# An antibody Fv against a Chloroflexota oxidoreductase

This site on a TIGR03667 family PPOX class F420-dependent oxidoreductase, from unclassified Chloroflexota, mixed glutamates with aliphatic and aromatic side chains. The chemical problem was to cover nonpolar surface without leaving buried polar groups unpaired.

Target sequence: MSEKLEKRLQEEAICWLTTVRQDGLPQPTPVWFLWQEGIFLIYSQPHARKVRNIRANPRVAINLNSDEWSNEVAIFYGRASLDFQPTPAHQVEAYLAKYRQGVADLGITPEEMAGEYSTAIWVVPDFVREE

Starting Fv: VH: QVQLVQSGAEVKKPGSSVKVSCKASGYNFGQHAINWVRQAPGQGLEWMGRIFPNFGPADYNGKFKGRVTITADKSTSTAYMELSSLRSEDTAVYYCARPDYKINAFAYWGQGTLVTVSS VL: DIVMTQTPLSLPVTPGEPASISCRSSKSPLHKKSRRYIYWYLQKPGQSPQLLIYQVSNRLSGVPDRFSGSGSGTDFTLKISRVEAEDVGVYYCAQTELFTYTFGGGTKVEIK

The two are predicted to dock like this:
Amino acid sequence: MSEKLEKRLQEEAICWLTTVRQDGLPQPTPVWFLWQEGIFLIYSQPHARKVRNIRANPRVAINLNSDEWSNEVAIFYGRASLDFQPTPAHQVEAYLAKYRQGVADLGITPEEMAGEYSTAIWVVPDFVREE
Amino acid sequence: QVQLVQSGAEVKKPGSSVKVSCKASGYNFGQHAINWVRQAPGQGLEWMGRIFPNFGPADYNGKFKGRVTITADKSTSTAYMELSSLRSEDTAVYYCARPDYKINAFAYWGQGTLVTVSS
Amino acid sequence: DIVMTQTPLSLPVTPGEPASISCRSSKSPLHKKSRRYIYWYLQKPGQSPQLLIYQVSNRLSGVPDRFSGSGSGTDFTLKISRVEAEDVGVYYCAQTELFTYTFGGGTKVEIK
Repeated sequence: MSEKLEKRLQEEAICWLTTVRQDGLPQPTPVWFLWQEGIFLIYSQPHARKVRNIRANPRVAINLNSDEWSNEVAIFYGRASLDFQPTPAHQVEAYLAKYRQGVADLGITPEEMAGEYSTAIWVVPDFVREE
Repeated sequence: QVQLVQSGAEVKKPGSSVKVSCKASGYNFGQHAINWVRQAPGQGLEWMGRIFPNFGPADYNGKFKGRVTITADKSTSTAYMELSSLRSEDTAVYYCARPDYKINAFAYWGQGTLVTVSS
Repeated sequence: DIVMTQTPLSLPVTPGEPASISCRSSKSPLHKKSRRYIYWYLQKPGQSPQLLIYQVSNRLSGVPDRFSGSGSGTDFTLKISRVEAEDVGVYYCAQTELFTYTFGGGTKVEIK
């Protein structure tokens, strides 16, 4: 991956996680994420559609936002795993550092955010398309 | 302070297996990957694979063709690398290493474990 | 697969003189002005490897300022402005791709 993409993964607040319904419908959703050591860490509500989709089909795609003219394309393909008893988001120092202001802007505490988003989704990419 | 302390040197016969341990301390063991790197005598460094203890399964360098198994025990903060069907060319120092999460480079290394494969 | 080619394989130096080590990645940048992250490690005799330079040019805390990294495209350089006796050892460049790590073949720096 390029230096520019590495920086985007560290700095950008959201990515789009696409999961697949049992009927084959792909469902993109915006998520907060931490890029760490070659994986994506995402926290979700336990009963979210994306969690149900991953239980049935672990194949996922992640794309970053592009600019107005689609000059910055980054798409990852890989496999997701679920953890229903994760280290809470507010106890993952890097995650909390990235999103502390966003949590405050929502008017909740880090502990409240971690309590609501209590399922971890780990995505291991095996292929990246960068343009 | 992050520390990685490995098991002691081993002498093995061809065709057997070896299991090297790496005990981690000074950080939340489940939140970072433990990587395994080997170095044959007089040779360079070769990445073997990794495990992220909060997330499995392990990821491997395909050159080892399924001879390597990497596991972790969160209750003891210990990672393991097992290499099977040993050959003389597997004689090497085996290191565990942990990245710094933002840098994504091995800032922390174990002391190394010499595995000698001889008849 | 990425191949990291280091030159020279052996670099005898006189103390106080500069040293320069080259590393070439087989994987081209995807964009004209972008480059891939490269890392430099030193393995002193009888020791584990230690990280010196991360993300092409940044020194890890505690690394002397006589070490500098640079590079563009697929070609990267580690320079030591004045080699000291404690700088002897084998220098490795490294690159990542997703979850994988690839090391160069190493450059042995020694006092002549």

Structures and effects alike came from computational prediction, with nothing measured in the lab. Numbering is sequential along each chain. Binder residues are marked VH or VL, and all others belong to the target. The baseline means the best design at the time.

## The Glu37 loop and N-terminal helix

With VH arginine 50 to tyrosine, VL arginine 35 to serine and VL tyrosine 37 to phenylalanine applied, binding was expected to weaken greatly. In the baseline, VH Arg50 hydrogen-bonded to the Glu37 backbone, VL Arg35 formed a salt bridge with Glu3, and VL Tyr37 lay against Glu3 and Glu6. The mutant could not be placed reliably, leaving the cause unresolved.

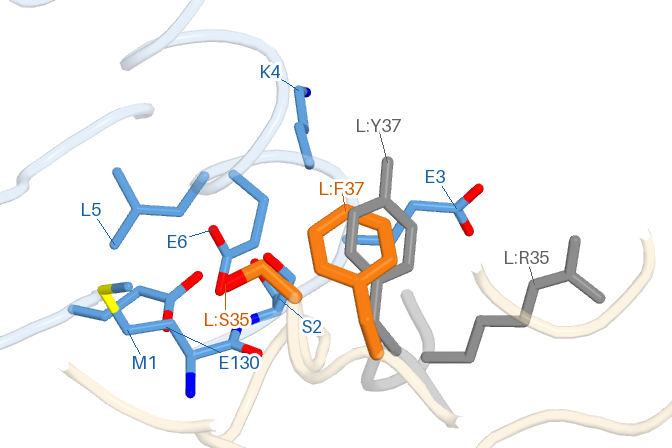
VL tyrosine 37 to phenylalanine and arginine 35 to serine, overlaid on the baseline pose near Glu3 and Glu6, with old side chains gray, new ones orange and target residues blue. Dashes in these pictures mark polar contacts in a single prediction; the text follows the consensus of the predictions, so the two can differ.

VH alanine 33 to leucine, VL arginine 35 to asparagine and VL phenylalanine 99 to methionine came next: predicted binding worsened sharply. No dependable complex emerged. The VH Ala33 backbone had bonded to Glu37, and VL Phe99 had touched Val124. Leucine may have crowded Glu37, but it was not tested alone.

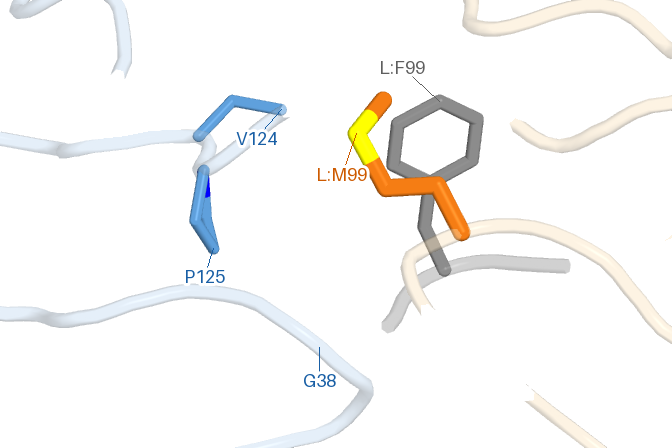
VL phenylalanine 99 to methionine, overlaid on the baseline pose near Gly38, Val124 and Pro125.

For VH arginine 50 to isoleucine, the predicted outcome was a large loss of affinity. The binding geometry became uncertain. Isoleucine's side chain cannot donate a hydrogen bond, which suggested that arginine's bond to the Glu37 backbone was an anchor.

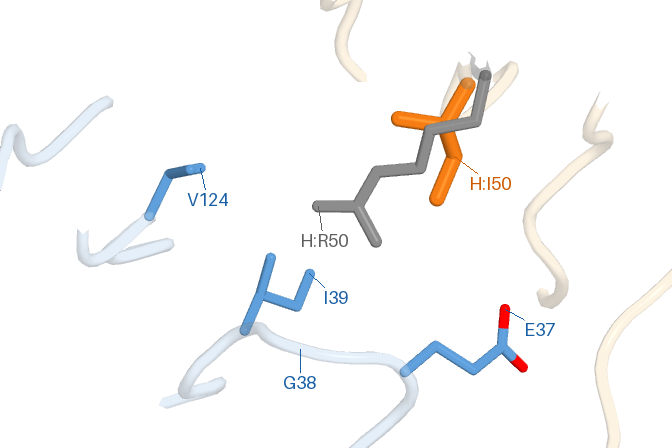
VH arginine 50 to isoleucine, overlaid on the baseline pose near Glu37, Gly38 and Ile39.

## The Trp122 face and Thr87

The mutant combining VH proline 57 to phenylalanine, VH phenylalanine 106 to leucine and VL arginine 35 to asparagine was a stronger predicted binder and became the baseline. The pose shifted, and VH Phe57 covered Ile39, Trp122 and Val124, where proline had made no lasting contact. VH position 106 stayed off the target, while VL Asn35 gave up arginine's hold on Glu3. Added nonpolar burial plausibly outweighed the lost salt bridge.

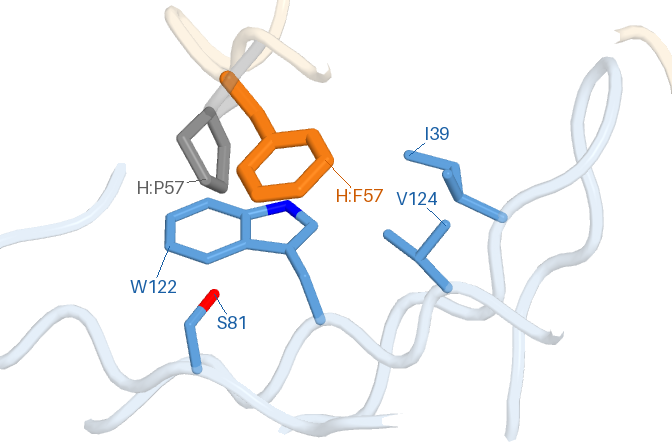
VH proline 57 to phenylalanine near Ile39, Trp122 and Val124, with the old binder overlaid on the new pose.

When VH glutamine 31 to tyrosine, asparagine 54 to alanine and phenylalanine 55 to isoleucine were applied, binding was expected to strengthen, and all were kept. In another shifted pose, VH Tyr31 retained its backbone bond to Gln36, nestled among Leu41, Thr87, Val92 and Trp122, and bonded to the Thr87 backbone. A ring with a polar tip seemed to suit this pocket, although the credit could not be divided. VH Ala54 also met Trp122, while VH Ile55 covered less than phenylalanine but kept Ile39 and Trp122.

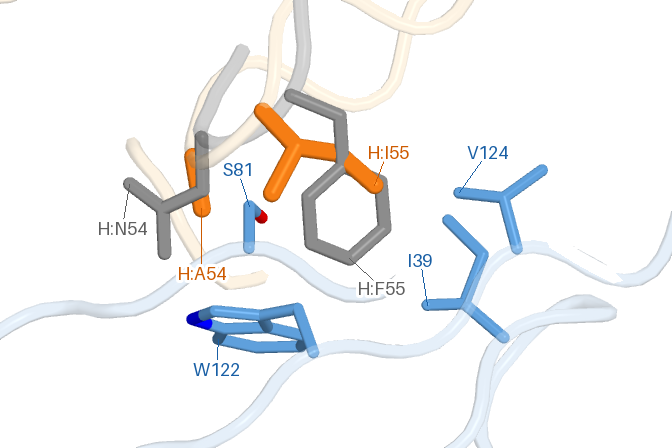
VH phenylalanine 55 to isoleucine and asparagine 54 to alanine near Ile39 and Trp122, with the old binder overlaid on the new pose.

VH asparagine 28 to proline was examined alone: predicted binding improved, and proline joined the baseline. A hydrogen bond to Thr87 gave way to packing against it. Proline may have stiffened CDR-H1, at the price of a bond that water could replace.

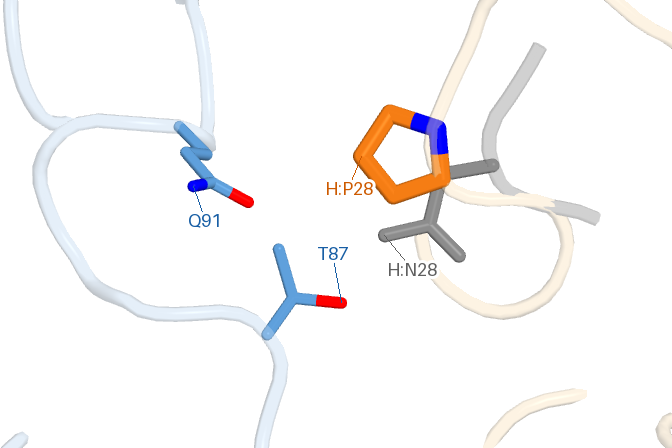
VH asparagine 28 to proline beside Thr87 and Gln91.

## The Thr87 pocket and Trp35 edge

For VH tyrosine 31 to glutamate, VH asparagine 104 to aspartate and VL arginine 36 to alanine, the prediction was a large loss of affinity. No trustworthy pose remained. The substitutions removed the pocket's ring, put an acid near Gln10 and deleted a salt-bridge partner of Glu3. A more negative binder probably also suited this acidic site poorly.

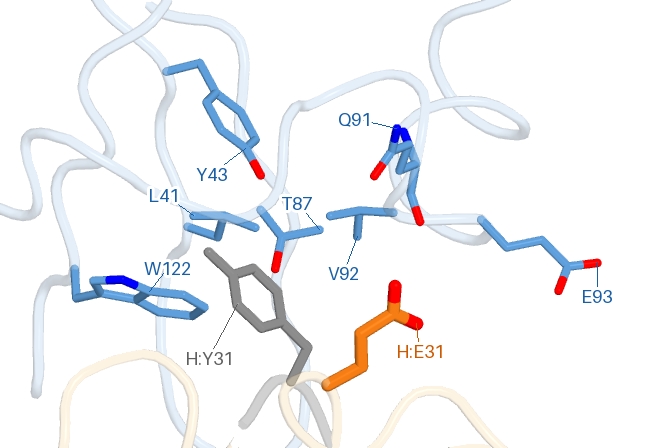
VH tyrosine 31 to glutamate near Leu41, Thr87, Val92 and Trp122.

The mutant with VH isoleucine 55 to leucine, VH tyrosine 101 to leucine and VL phenylalanine 99 to tyrosine was a far weaker predicted binder. VH Ile55 had rested on Ile39 and Trp122, VH Tyr101 on Glu93 and Ala94, and VL Phe99 on Trp35, Glu37 and Gly38. The new complex was too uncertain to show which change mattered.

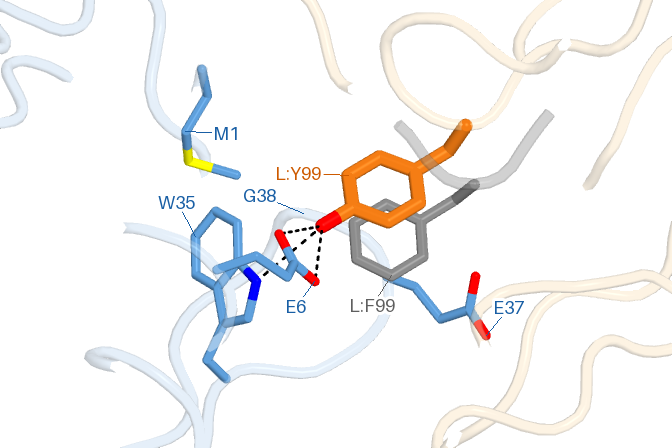
VL phenylalanine 99 to tyrosine near Glu6, Trp35, Glu37 and Gly38.

With VH tyrosine 31 to phenylalanine, VH proline 99 to leucine and VL serine 34 to glycine, binding was expected to weaken greatly. VH Phe31 kept the ring's packing but lost the Thr87 backbone bond. VH Leu99 still met Glu37, and VL position 34 remained peripheral. The missing hydroxyl was one plausible cause, though VH Phe52 also left Glu37 and VH Tyr101 left Glu93.

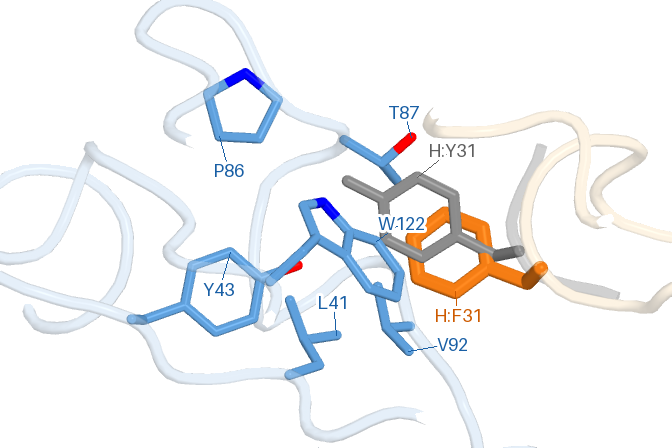
VH tyrosine 31 to phenylalanine among Leu41, Thr87, Val92 and Trp122.

VH tyrosine 31 to arginine followed: predicted binding worsened sharply. Of this position's contacts, only the backbone bond to Gln36 survived. The pose moved, taking VH Pro28 off Thr87 and VH Phe52 and VH Ala54 off Trp122. Tyrosine apparently helped seat its neighbors too.

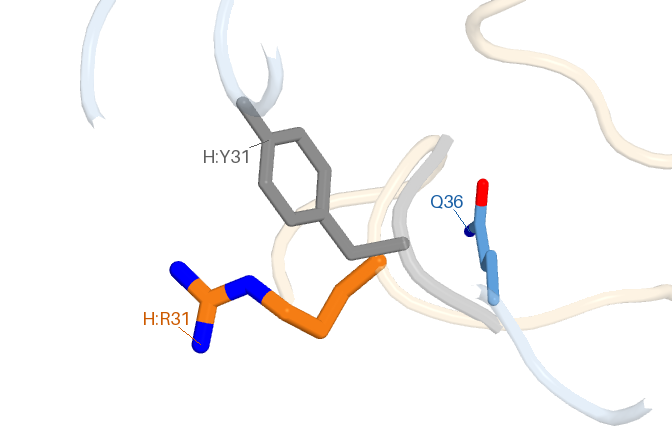
VH tyrosine 31 to arginine beside Gln36, with the old binder overlaid on the new pose.

For VL phenylalanine 99 to tyrosine alone, the predicted outcome was a gain of affinity, and it was carried forward. The ring stayed against Trp35, Glu37 and Gly38 while adding hydrogen bonds to Glu6 and Trp35, presumably through its hydroxyl. The earlier loss involving this substitution therefore probably arose from VH Leu55, VH Leu101 or the combination.

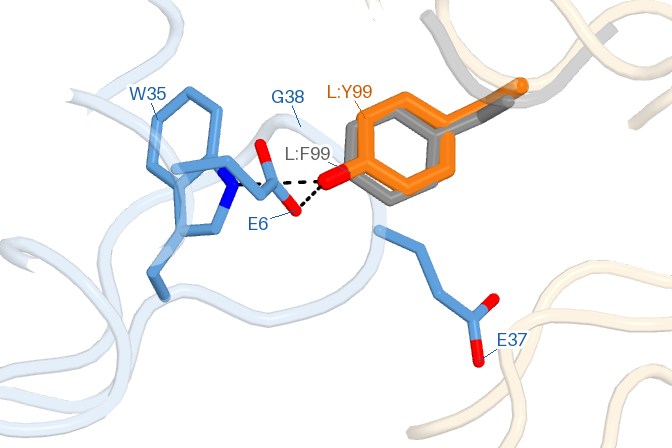
VL phenylalanine 99 to tyrosine beside Glu6, Trp35, Glu37 and Gly38.

## Around Gln36, Glu37 and Ile39

The mutant with VH phenylalanine 52 to serine, VH alanine 54 to leucine and VL lysine 33 to tyrosine was a much weaker predicted binder. Its placement was unreliable. VH Phe52 had spanned Gln36, Glu37, Ile39 and Trp122, which serine could hardly do, and leucine may have been too bulky where VH Ala54 met Trp122. VL Lys33 had only grazed Ser2.

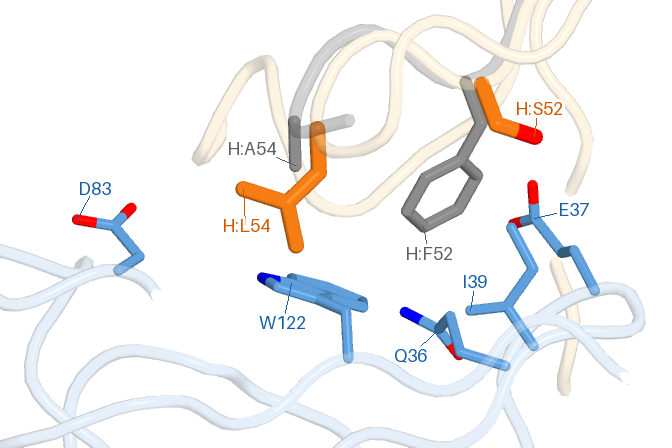
VH phenylalanine 52 to serine and alanine 54 to leucine, overlaid on the baseline pose near Gln36, Ile39 and Trp122.

When VH proline 99 to valine, VL glutamate 97 to asparagine and VL leucine 98 to asparagine were applied, binding was expected to strengthen, giving a new baseline. The contacts did not explain the gain. VH Val99 touched Glu37 as proline had, both VL positions stayed largely off the target, and VH Phe52 lost Glu37. Removing a negative charge may have helped.

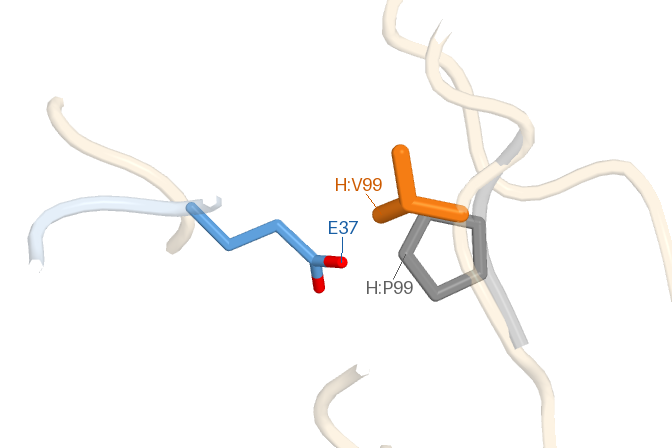
VH proline 99 to valine beside Glu37.

VH histidine 32 to tyrosine, VH alanine 54 to glycine and VL asparagine 35 to serine were assessed together: predicted binding fell steeply. VH Tyr32 leaned on Gln36 instead of bonding to Glu37, and VH Gly54 lost Trp122. VL Ser35 kept a backbone bond to Met1 but lacked the Glu6 contacts that asparagine had by then acquired. Any of these losses could have contributed.

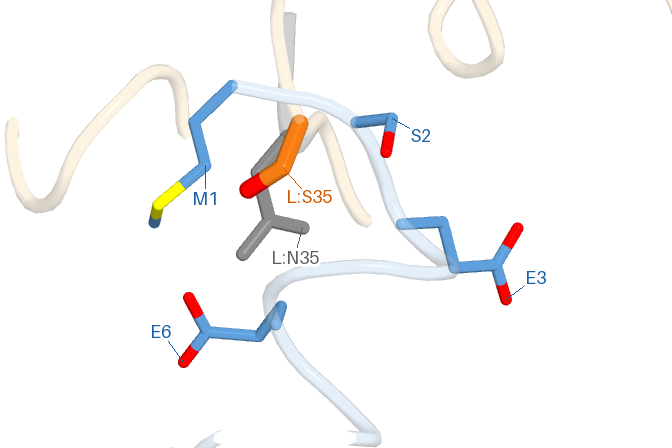
VL asparagine 35 to serine near Met1, Glu3 and Glu6.

For VH phenylalanine 52 to isoleucine, isoleucine 55 to methionine and lysine 102 to tryptophan, the prediction was a large loss of affinity. VH Ile52 retained only Ile39, VH Met55 added Val124, and VH Trp102 traded a Glu93 salt bridge for packing against Ala94 and Ala97. VH His32 also lost its Glu37 bond. The extra nonpolar contact apparently could not compensate.

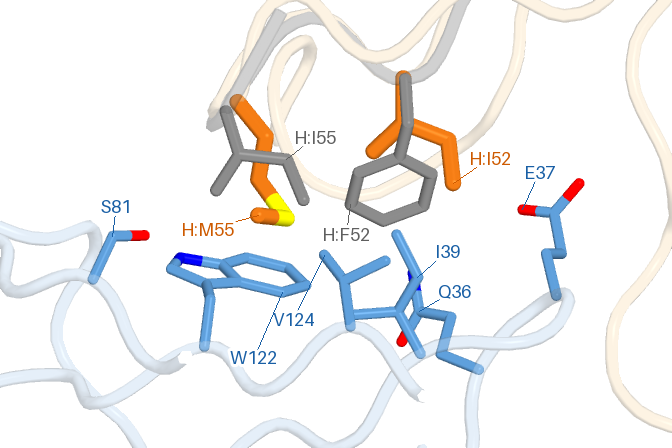
VH isoleucine 55 to methionine and phenylalanine 52 to isoleucine near Ile39, Trp122 and Val124.

The mutant with VH proline 28 to glutamine, tyrosine 31 to phenylalanine and valine 99 to asparagine was a weaker predicted binder. VH Phe31 lost Leu41 and the Thr87 bond, while VH Asn99 scarcely reached Glu37. VH His32 lost its Glu37 bond, and VH Tyr101 left Glu93 and Ala94. New bonds from VH Gln28 to the Gln91 and Glu93 backbones may have softened the decline.

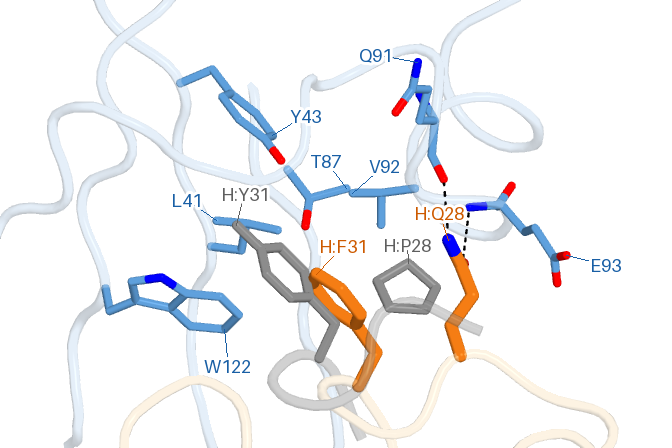
VH tyrosine 31 to phenylalanine and proline 28 to glutamine near Thr87, Gln91, Glu93 and Trp122.

## The whole interface

The best design carried the new VH residues Pro28, Tyr31, Ala54, Ile55, Phe57, Val99 and Leu106, and the new VL residues Asn35, Asn97, Asn98 and Tyr99. It had a confidently modelled interface and was predicted to bind far better than the start.

Its sequence: VH: QVQLVQSGAEVKKPGSSVKVSCKASGYPFGYHAINWVRQAPGQGLEWMGRIFPAIGFADYNGKFKGRVTITADKSTSTAYMELSSLRSEDTAVYYCARVDYKINALAYWGQGTLVTVSS VL: DIVMTQTPLSLPVTPGEPASISCRSSKSPLHKKSNRYIYWYLQKPGQSPQLLIYQVSNRLSGVPDRFSGSGSGTDFTLKISRVEAEDVGVYYCAQTNNYTYTFGGGTKVEIK

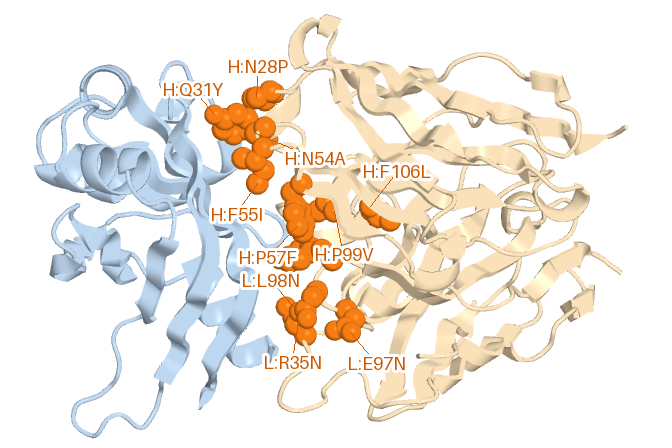
The final complex, with the target pale blue, the binder pale orange and side chains changed from the start as orange spheres.

The predictions favored polar anchors around a nonpolar patch. Single substitutions supported VH Arg50 at the Glu37 backbone, VH Pro28 against Thr87, and tyrosines that both packed and hydrogen-bonded at VH 31 and VL 99. Grouped substitutions suggested covering Ile39, Trp122 and Val124 with rings at VH 52 and 57, alanine at VH 54 and isoleucine at VH 55. They also suggested keeping partners for the glutamates: VH His32 and the VH Ala33 backbone for Glu37, VL Asn35 for Glu6, and VH Lys102 for Glu93. The predictions disfavored replacing VH Tyr31 or VH Arg50 and, less certainly, removing the rings at VH 52 and 101 or adding negative charge.